Minibinder variants against a Paenibacillus thioredoxin family protein

The target was a thioredoxin family protein from Paenibacillus.

Target sequence: MPERTEAELKKRSDDGGAFAVFLYTPLCGTCKVSARMLEIVQVMRPQLSVDRANVNFLPQLVRQWKVESVPCLVHIEQGTVVRKLYAFESVENVDRFLEPLYADERTNNDEPE

Starting binder sequence: GPSRRMRRAMMRFLTARMSFKGKPNPKNKAAVEKTAKKMKKLKKELPGEWKELVEKVGKKYLSEKNLQ

In silico complex, binder last:
Amino acid sequence: MPERTEAELKKRSDDGGAFAVFLYTPLCGTCKVSARMLEIVQVMRPQLSVDRANVNFLPQLVRQWKVESVPCLVHIEQGTVVRKLYAFESVENVDRFLEPLYADERTNNDEPE
Amino acid sequence: GPSRRMRRAMMRFLTARMSFKGKPNPKNKAAVEKTAKKMKKLKKELPGEWKELVEKVGKKYLSEKNLQ
């Protein structure tokens, strides 16, 4: 998971498209467990890329995205917060949250399994 | 690639192991045992998918299970 600065995240948001970012603090025990769940999802989904950032260095984005606690996974589309995940709970739950970012956006009437 | 059924079973197993390592109580131990049983069943039914998924995930996480 690439570490991002506030300037980099603002630029990615301004460039449009869709992405997710994992928000944490260095001494957060639950953040470590949540990061491991996210790493497992990324290993299973090699096309998925999720950024990470220390919220202590995101004073503007924390206010703009209305981040209430860490760990938090934020889904951004076209500069707007679509969803946030605070209670990761399981690898499956994290995978489900991230599905819009790795699922094929161009399904030619393919049925879900 | 591995089916949704196989991926889901692996995700649930790894979650249960992480929970048990963090809180080694009877509920979490039972979750490890239940999910491991499902994984053993799927390994027998779908050995090719099992091998593929273990290659992606297992070298990092399943070989690390010697920690417990």

All structures and outcomes here were computed rather than measured, with effects on binding judged from how the predicted interfaces scored.

The first candidate carried L14M, in the binder's first helix, and ranked higher than the starting design. Leucine and methionine both rested against target I40, so the contacts did not explain the gain, though the more flexible methionine may have fitted there more easily. This became the parent, the design on which further swaps were made.

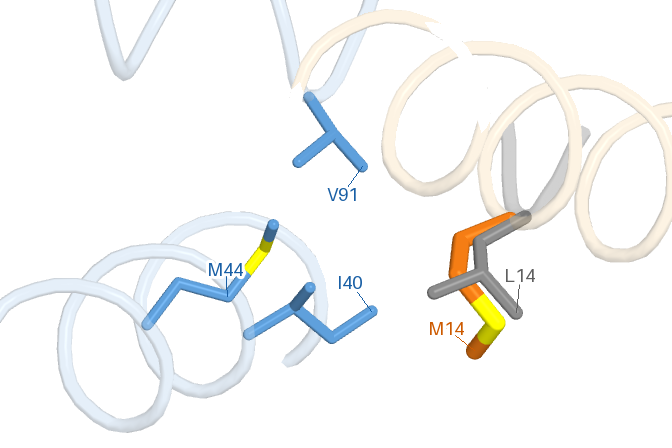
L14M with target I40, M44 and V91, showing the old side chain in gray, the new one in orange and target residues in blue. These views use one predicted model apiece and draw its polar contacts as dashes; a bond that most other predictions lack is treated as absent in the text.

Pairing M10F in the first helix with K56L in the third gave a far better predicted binder. F10 kept methionine's contact with target M44, while L56 lay against target M44 and P46, where lysine had only grazed V43. Binder R7 gained a hydrogen bond to the M44 backbone, and binder V57 met V43. Meanwhile, binder L53 left M44, and binder Y61 lost its hydrogen bond to target E39 and its contact with I40. More hydrophobic cover around M44 plausibly helped, but neither swap could be credited alone. Both were carried forward.

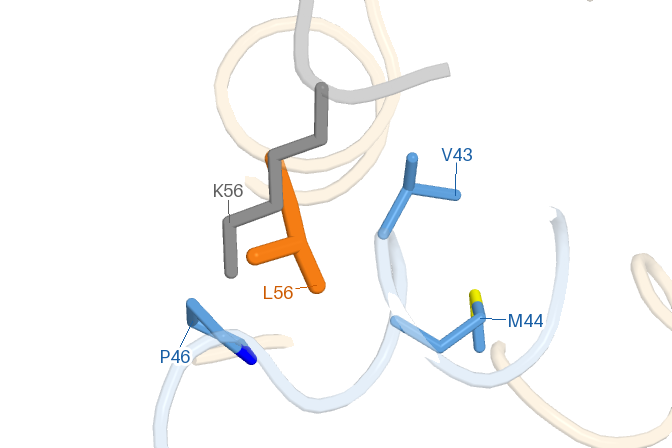
K56L with target V43, M44 and P46.

L53E, in the third helix, scored far below the new parent. L53 had no consistent target contact by then, yet the variant could not be placed reliably on the target. Direct contacts did not account for this. A charge may have disturbed the binder's own packing or the nearby hydrophobic patch.

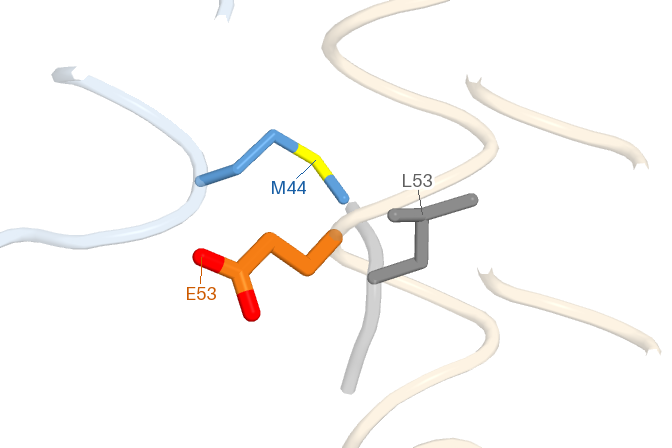
L53E laid onto the parent's pose, with target M44.

With T15L in the first helix, the next candidate ranked far worse. Threonine had sat against target S90 and hydrogen-bonded to the backbone of V91. Leucine is larger and has no hydroxyl, which may be why the prediction found no dependable binding arrangement.

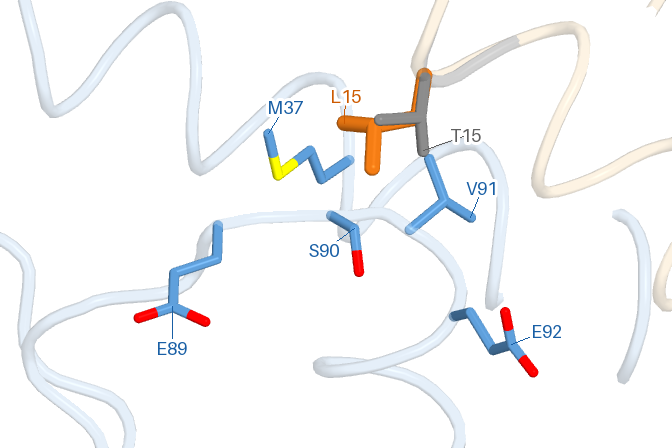
T15L laid onto the parent's pose, with target M37 and E89 through E92.

T15I, at the same position, ranked far lower than the parent, and its placement was also uncertain. Isoleucine keeps threonine's branching next to the backbone, so branching alone was not enough. The two results suggested a need for the hydroxyl, the small size, or both.

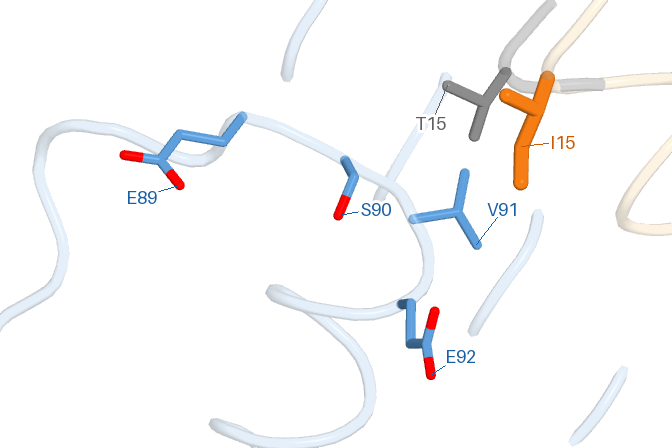
T15I with target E89, S90, V91 and E92.

Combining R4M and R12E in the first helix produced a far poorer predicted binder. In the parent, R4 formed a salt bridge with target E111, and R12 with target E92. The variant lacked both arginines and had no trustworthy pose. Repulsion between binder E12 and target E92 was a reasonable suspect, but neither swap was tried alone.

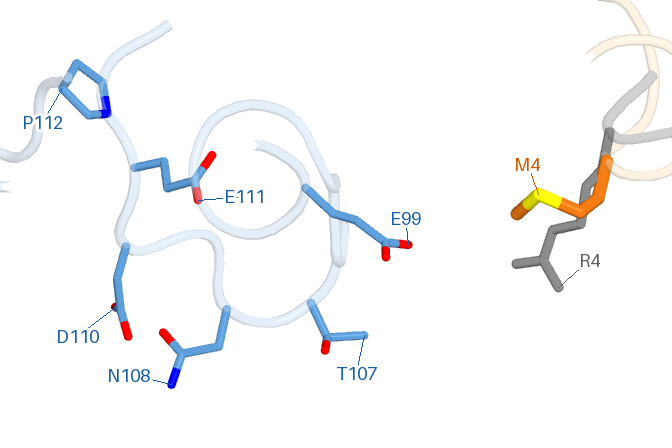
R4M with nearby target residues, including D110, E111 and P112.

Another first-helix pair, R8K and M14L, scored far below the parent. Binder R8 had leaned on target E92 and formed a salt bridge with it, while binder M14 touched target I40. No reliable complex emerged for comparison. Lysine keeps the charge but has less reach than arginine, and M14L undid an earlier gain, so either or both could have contributed.

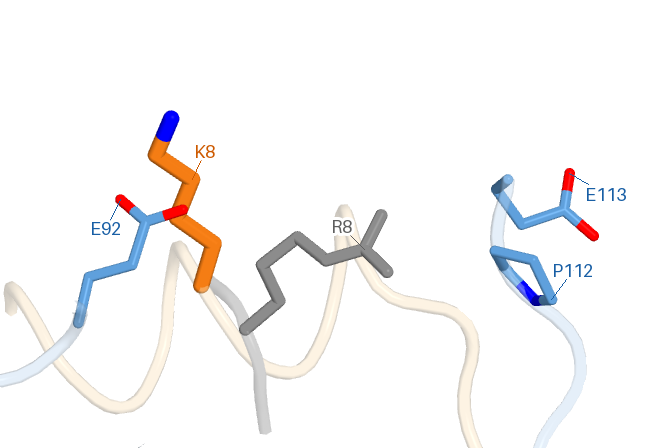
R8K with target E92, P112 and E113.

R4K on its own ranked about level with the parent. Arginine's salt bridge to target E111 disappeared, and lysine found no lasting partner. That link to the target's C-terminal tail therefore seemed to add little. The parent was kept.

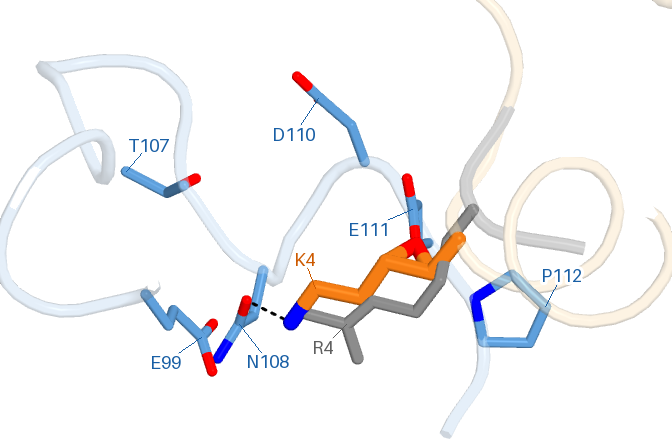
R4K with target E99 and tail residues including D110 and E111.

The candidate with M14Q also scored about the same as the parent. Glutamine lay against target I40 as methionine had. Both are flexible and similar in length, so shape may have mattered more here than hydrophobicity, which would also fit methionine's advantage over branched leucine. The binder retained M14.

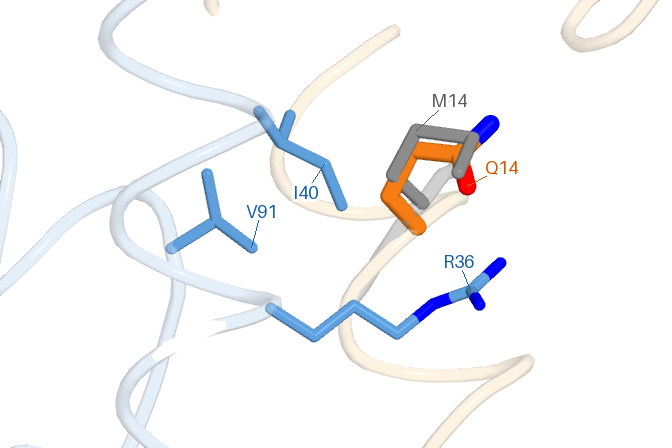
M14Q with target R36, I40 and V91.

Swapping F10V made a far poorer predicted binder. The phenylalanine ring had pressed against target M44, and with valine the binder's position was unresolved. Methionine had reached M44 from this position too, so valine was probably too short to fill the space.

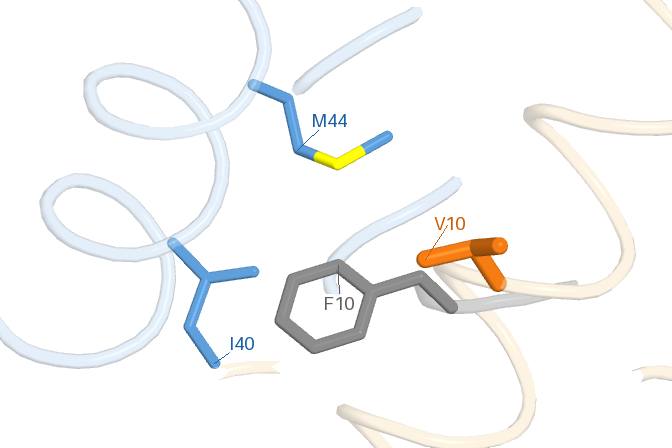
F10V with target I40 and M44.

R4H left the ranking essentially unchanged and was not kept. Histidine, shorter than arginine and mostly uncharged, gave up the salt bridge to target E111 without making a stable contact of its own. As with lysine, the loss appeared to cost little.

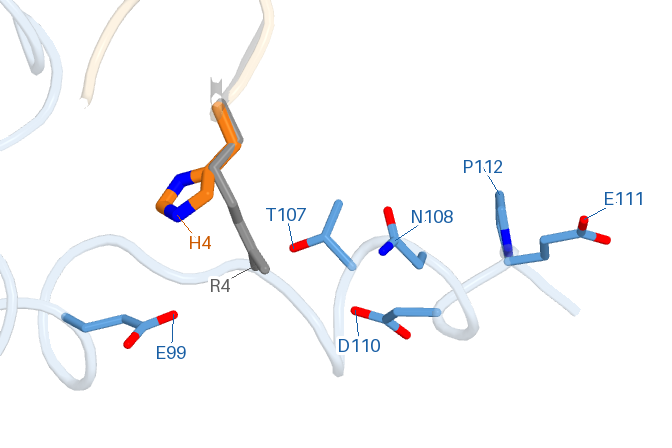
R4H with target E99 and tail residues including E111 and P112.

Together, M11F and T15L in the first helix ranked far worse than the parent. Binder M11 had nestled among target M44, V91, E92 and D95, and binder T15 had bonded to the V91 backbone. The variant could not be positioned with confidence. A rigid ring might have fitted poorly, but T15L had already caused a large drop alone, so the effect of M11F remained unknown.

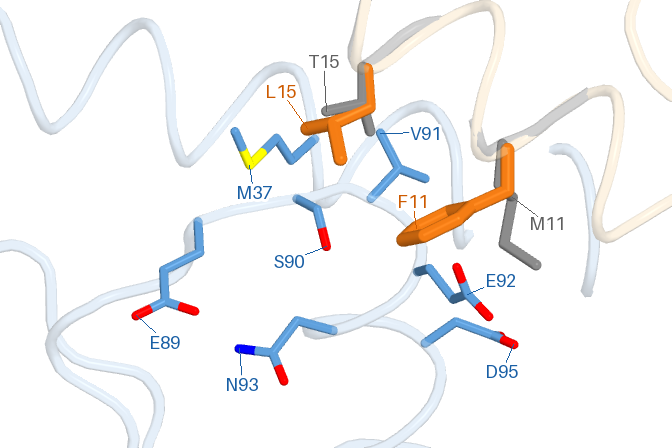
M11F and T15L laid onto the parent's pose, with target residues including S90, V91, E92 and D95.

With R4S, the score stayed close to the parent's. Serine only brushed target E113, in place of arginine's salt bridge with E111. Even a small, neutral side chain was tolerated, again suggesting a peripheral position. The parent stayed as it was.

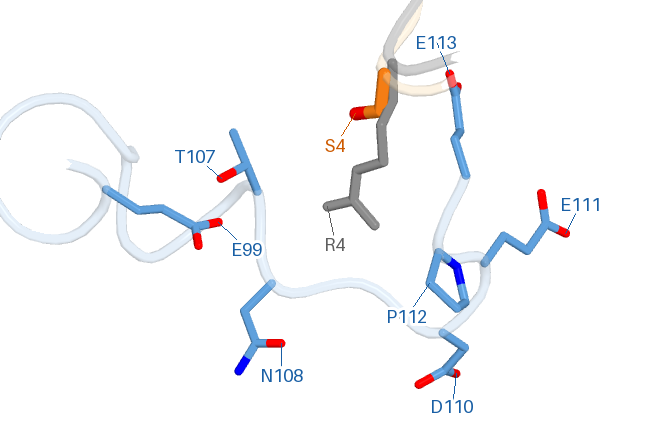
R4S with target tail residues including E111, P112 and E113.

R7E, in the first helix, ranked far lower. Arginine had hydrogen-bonded to the backbone of target M44 and lain alongside target R45, despite their like charges. Glutamate might look like a natural partner for R45, but the binder was modelled in a different pose, with E7 forming a salt bridge to target R36. Arginine's reach and hydrogen bonding may have helped hold the original arrangement.

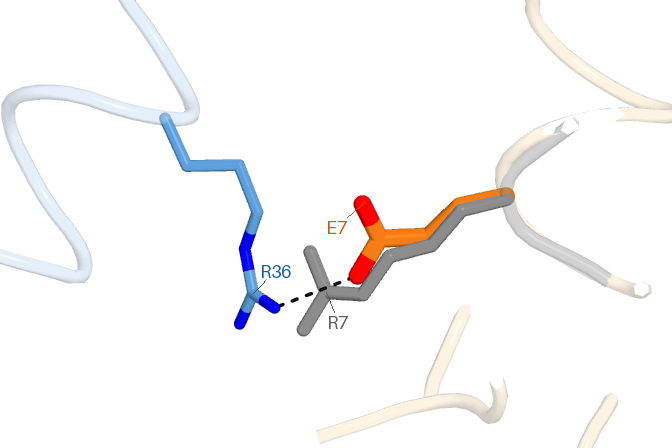
R7E with target R36, with the parent laid onto the new pose.

Y61D, in a binder loop, scored on a par with the parent. Tyrosine had rested against target R36, and aspartate formed a salt bridge with it instead. The charge pair may simply have offset the lost ring contact, and the swap was not adopted.

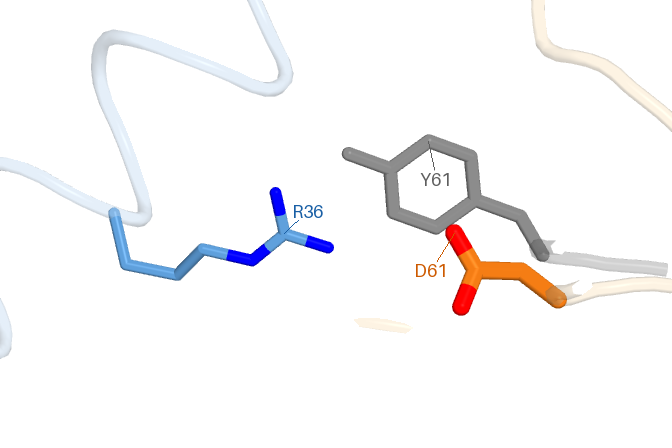
Y61D with target R36.

The longer acid in Y61E likewise ranked about the same, leaving the parent in place. Glutamate also traded tyrosine's packing for a salt bridge to target R36. Exposed charges are already well solvated by water, which could explain why neither acid brought a net gain.

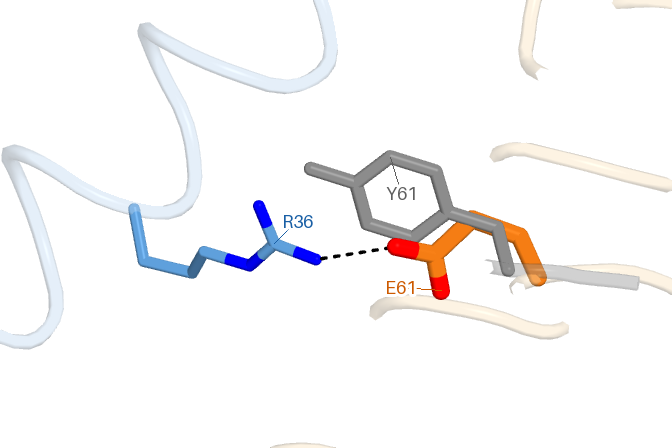
Y61E with target R36.

M18I, in the first helix, scored above the parent and was kept. Methionine had touched target V33, R36 and M37, whereas isoleucine touched only R36 and M37. Elsewhere, binder R12 settled against target E92, binder T15 gained a hydrogen bond to E92, and binder K21 met target R36. Binder R7 lost its bond to the target M44 backbone. The compact, branched isoleucine may have let the helix seat more favorably, with the benefit arising at other positions.

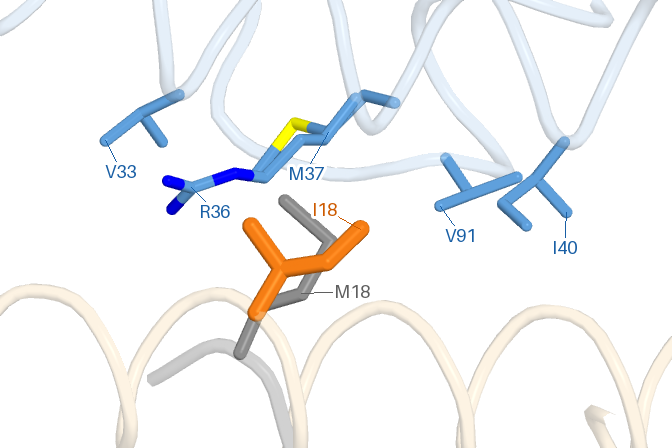
M18I with target V33, R36, M37, I40 and V91.

That candidate was the best overall. Carrying M10F, L14M, M18I and K56L, it ranked far higher than the start and had a confidently predicted interface.

Final binder sequence: GPSRRMRRAFMRFMTARISFKGKPNPKNKAAVEKTAKKMKKLKKELPGEWKELVELVGKKYLSEKNLQ

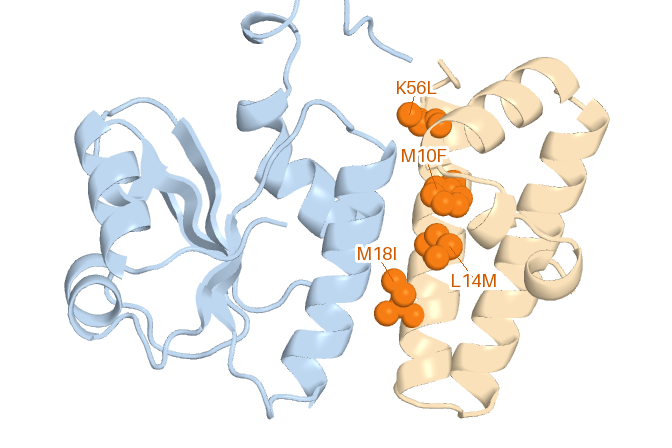
The whole final complex, with the target in pale blue, the binder in pale orange and side chains that differ from the start as orange spheres.

The predictions favored a binder that covered the target's hydrophobic surface around M37, I40, M44 and V91. On the binder's first helix, that meant a large hydrophobic residue at position 10, a flexible methionine or glutamine at 14, and a compact isoleucine at 18. M11 sat centrally, though it was never varied alone. From the third helix, L56 and V57 extended the cover to target V43 and P46, with the gain from L56 seen only alongside F10.

Among the polar contacts, the predictions favored threonine at binder position 15 for the target V91 backbone, and arginine over glutamate at 7. Arginines at 8 and 12, near target E92, looked worth keeping, although the evidence came from paired swaps and only R12 kept its salt bridge in the final model. Binder positions 4 and 61 tolerated the single swaps tried, whether these removed a salt bridge or added one. The changes to avoid, on these predictions, were a short side chain at 10, a larger hydrophobic one at 15, and a negative charge at 7 or 53.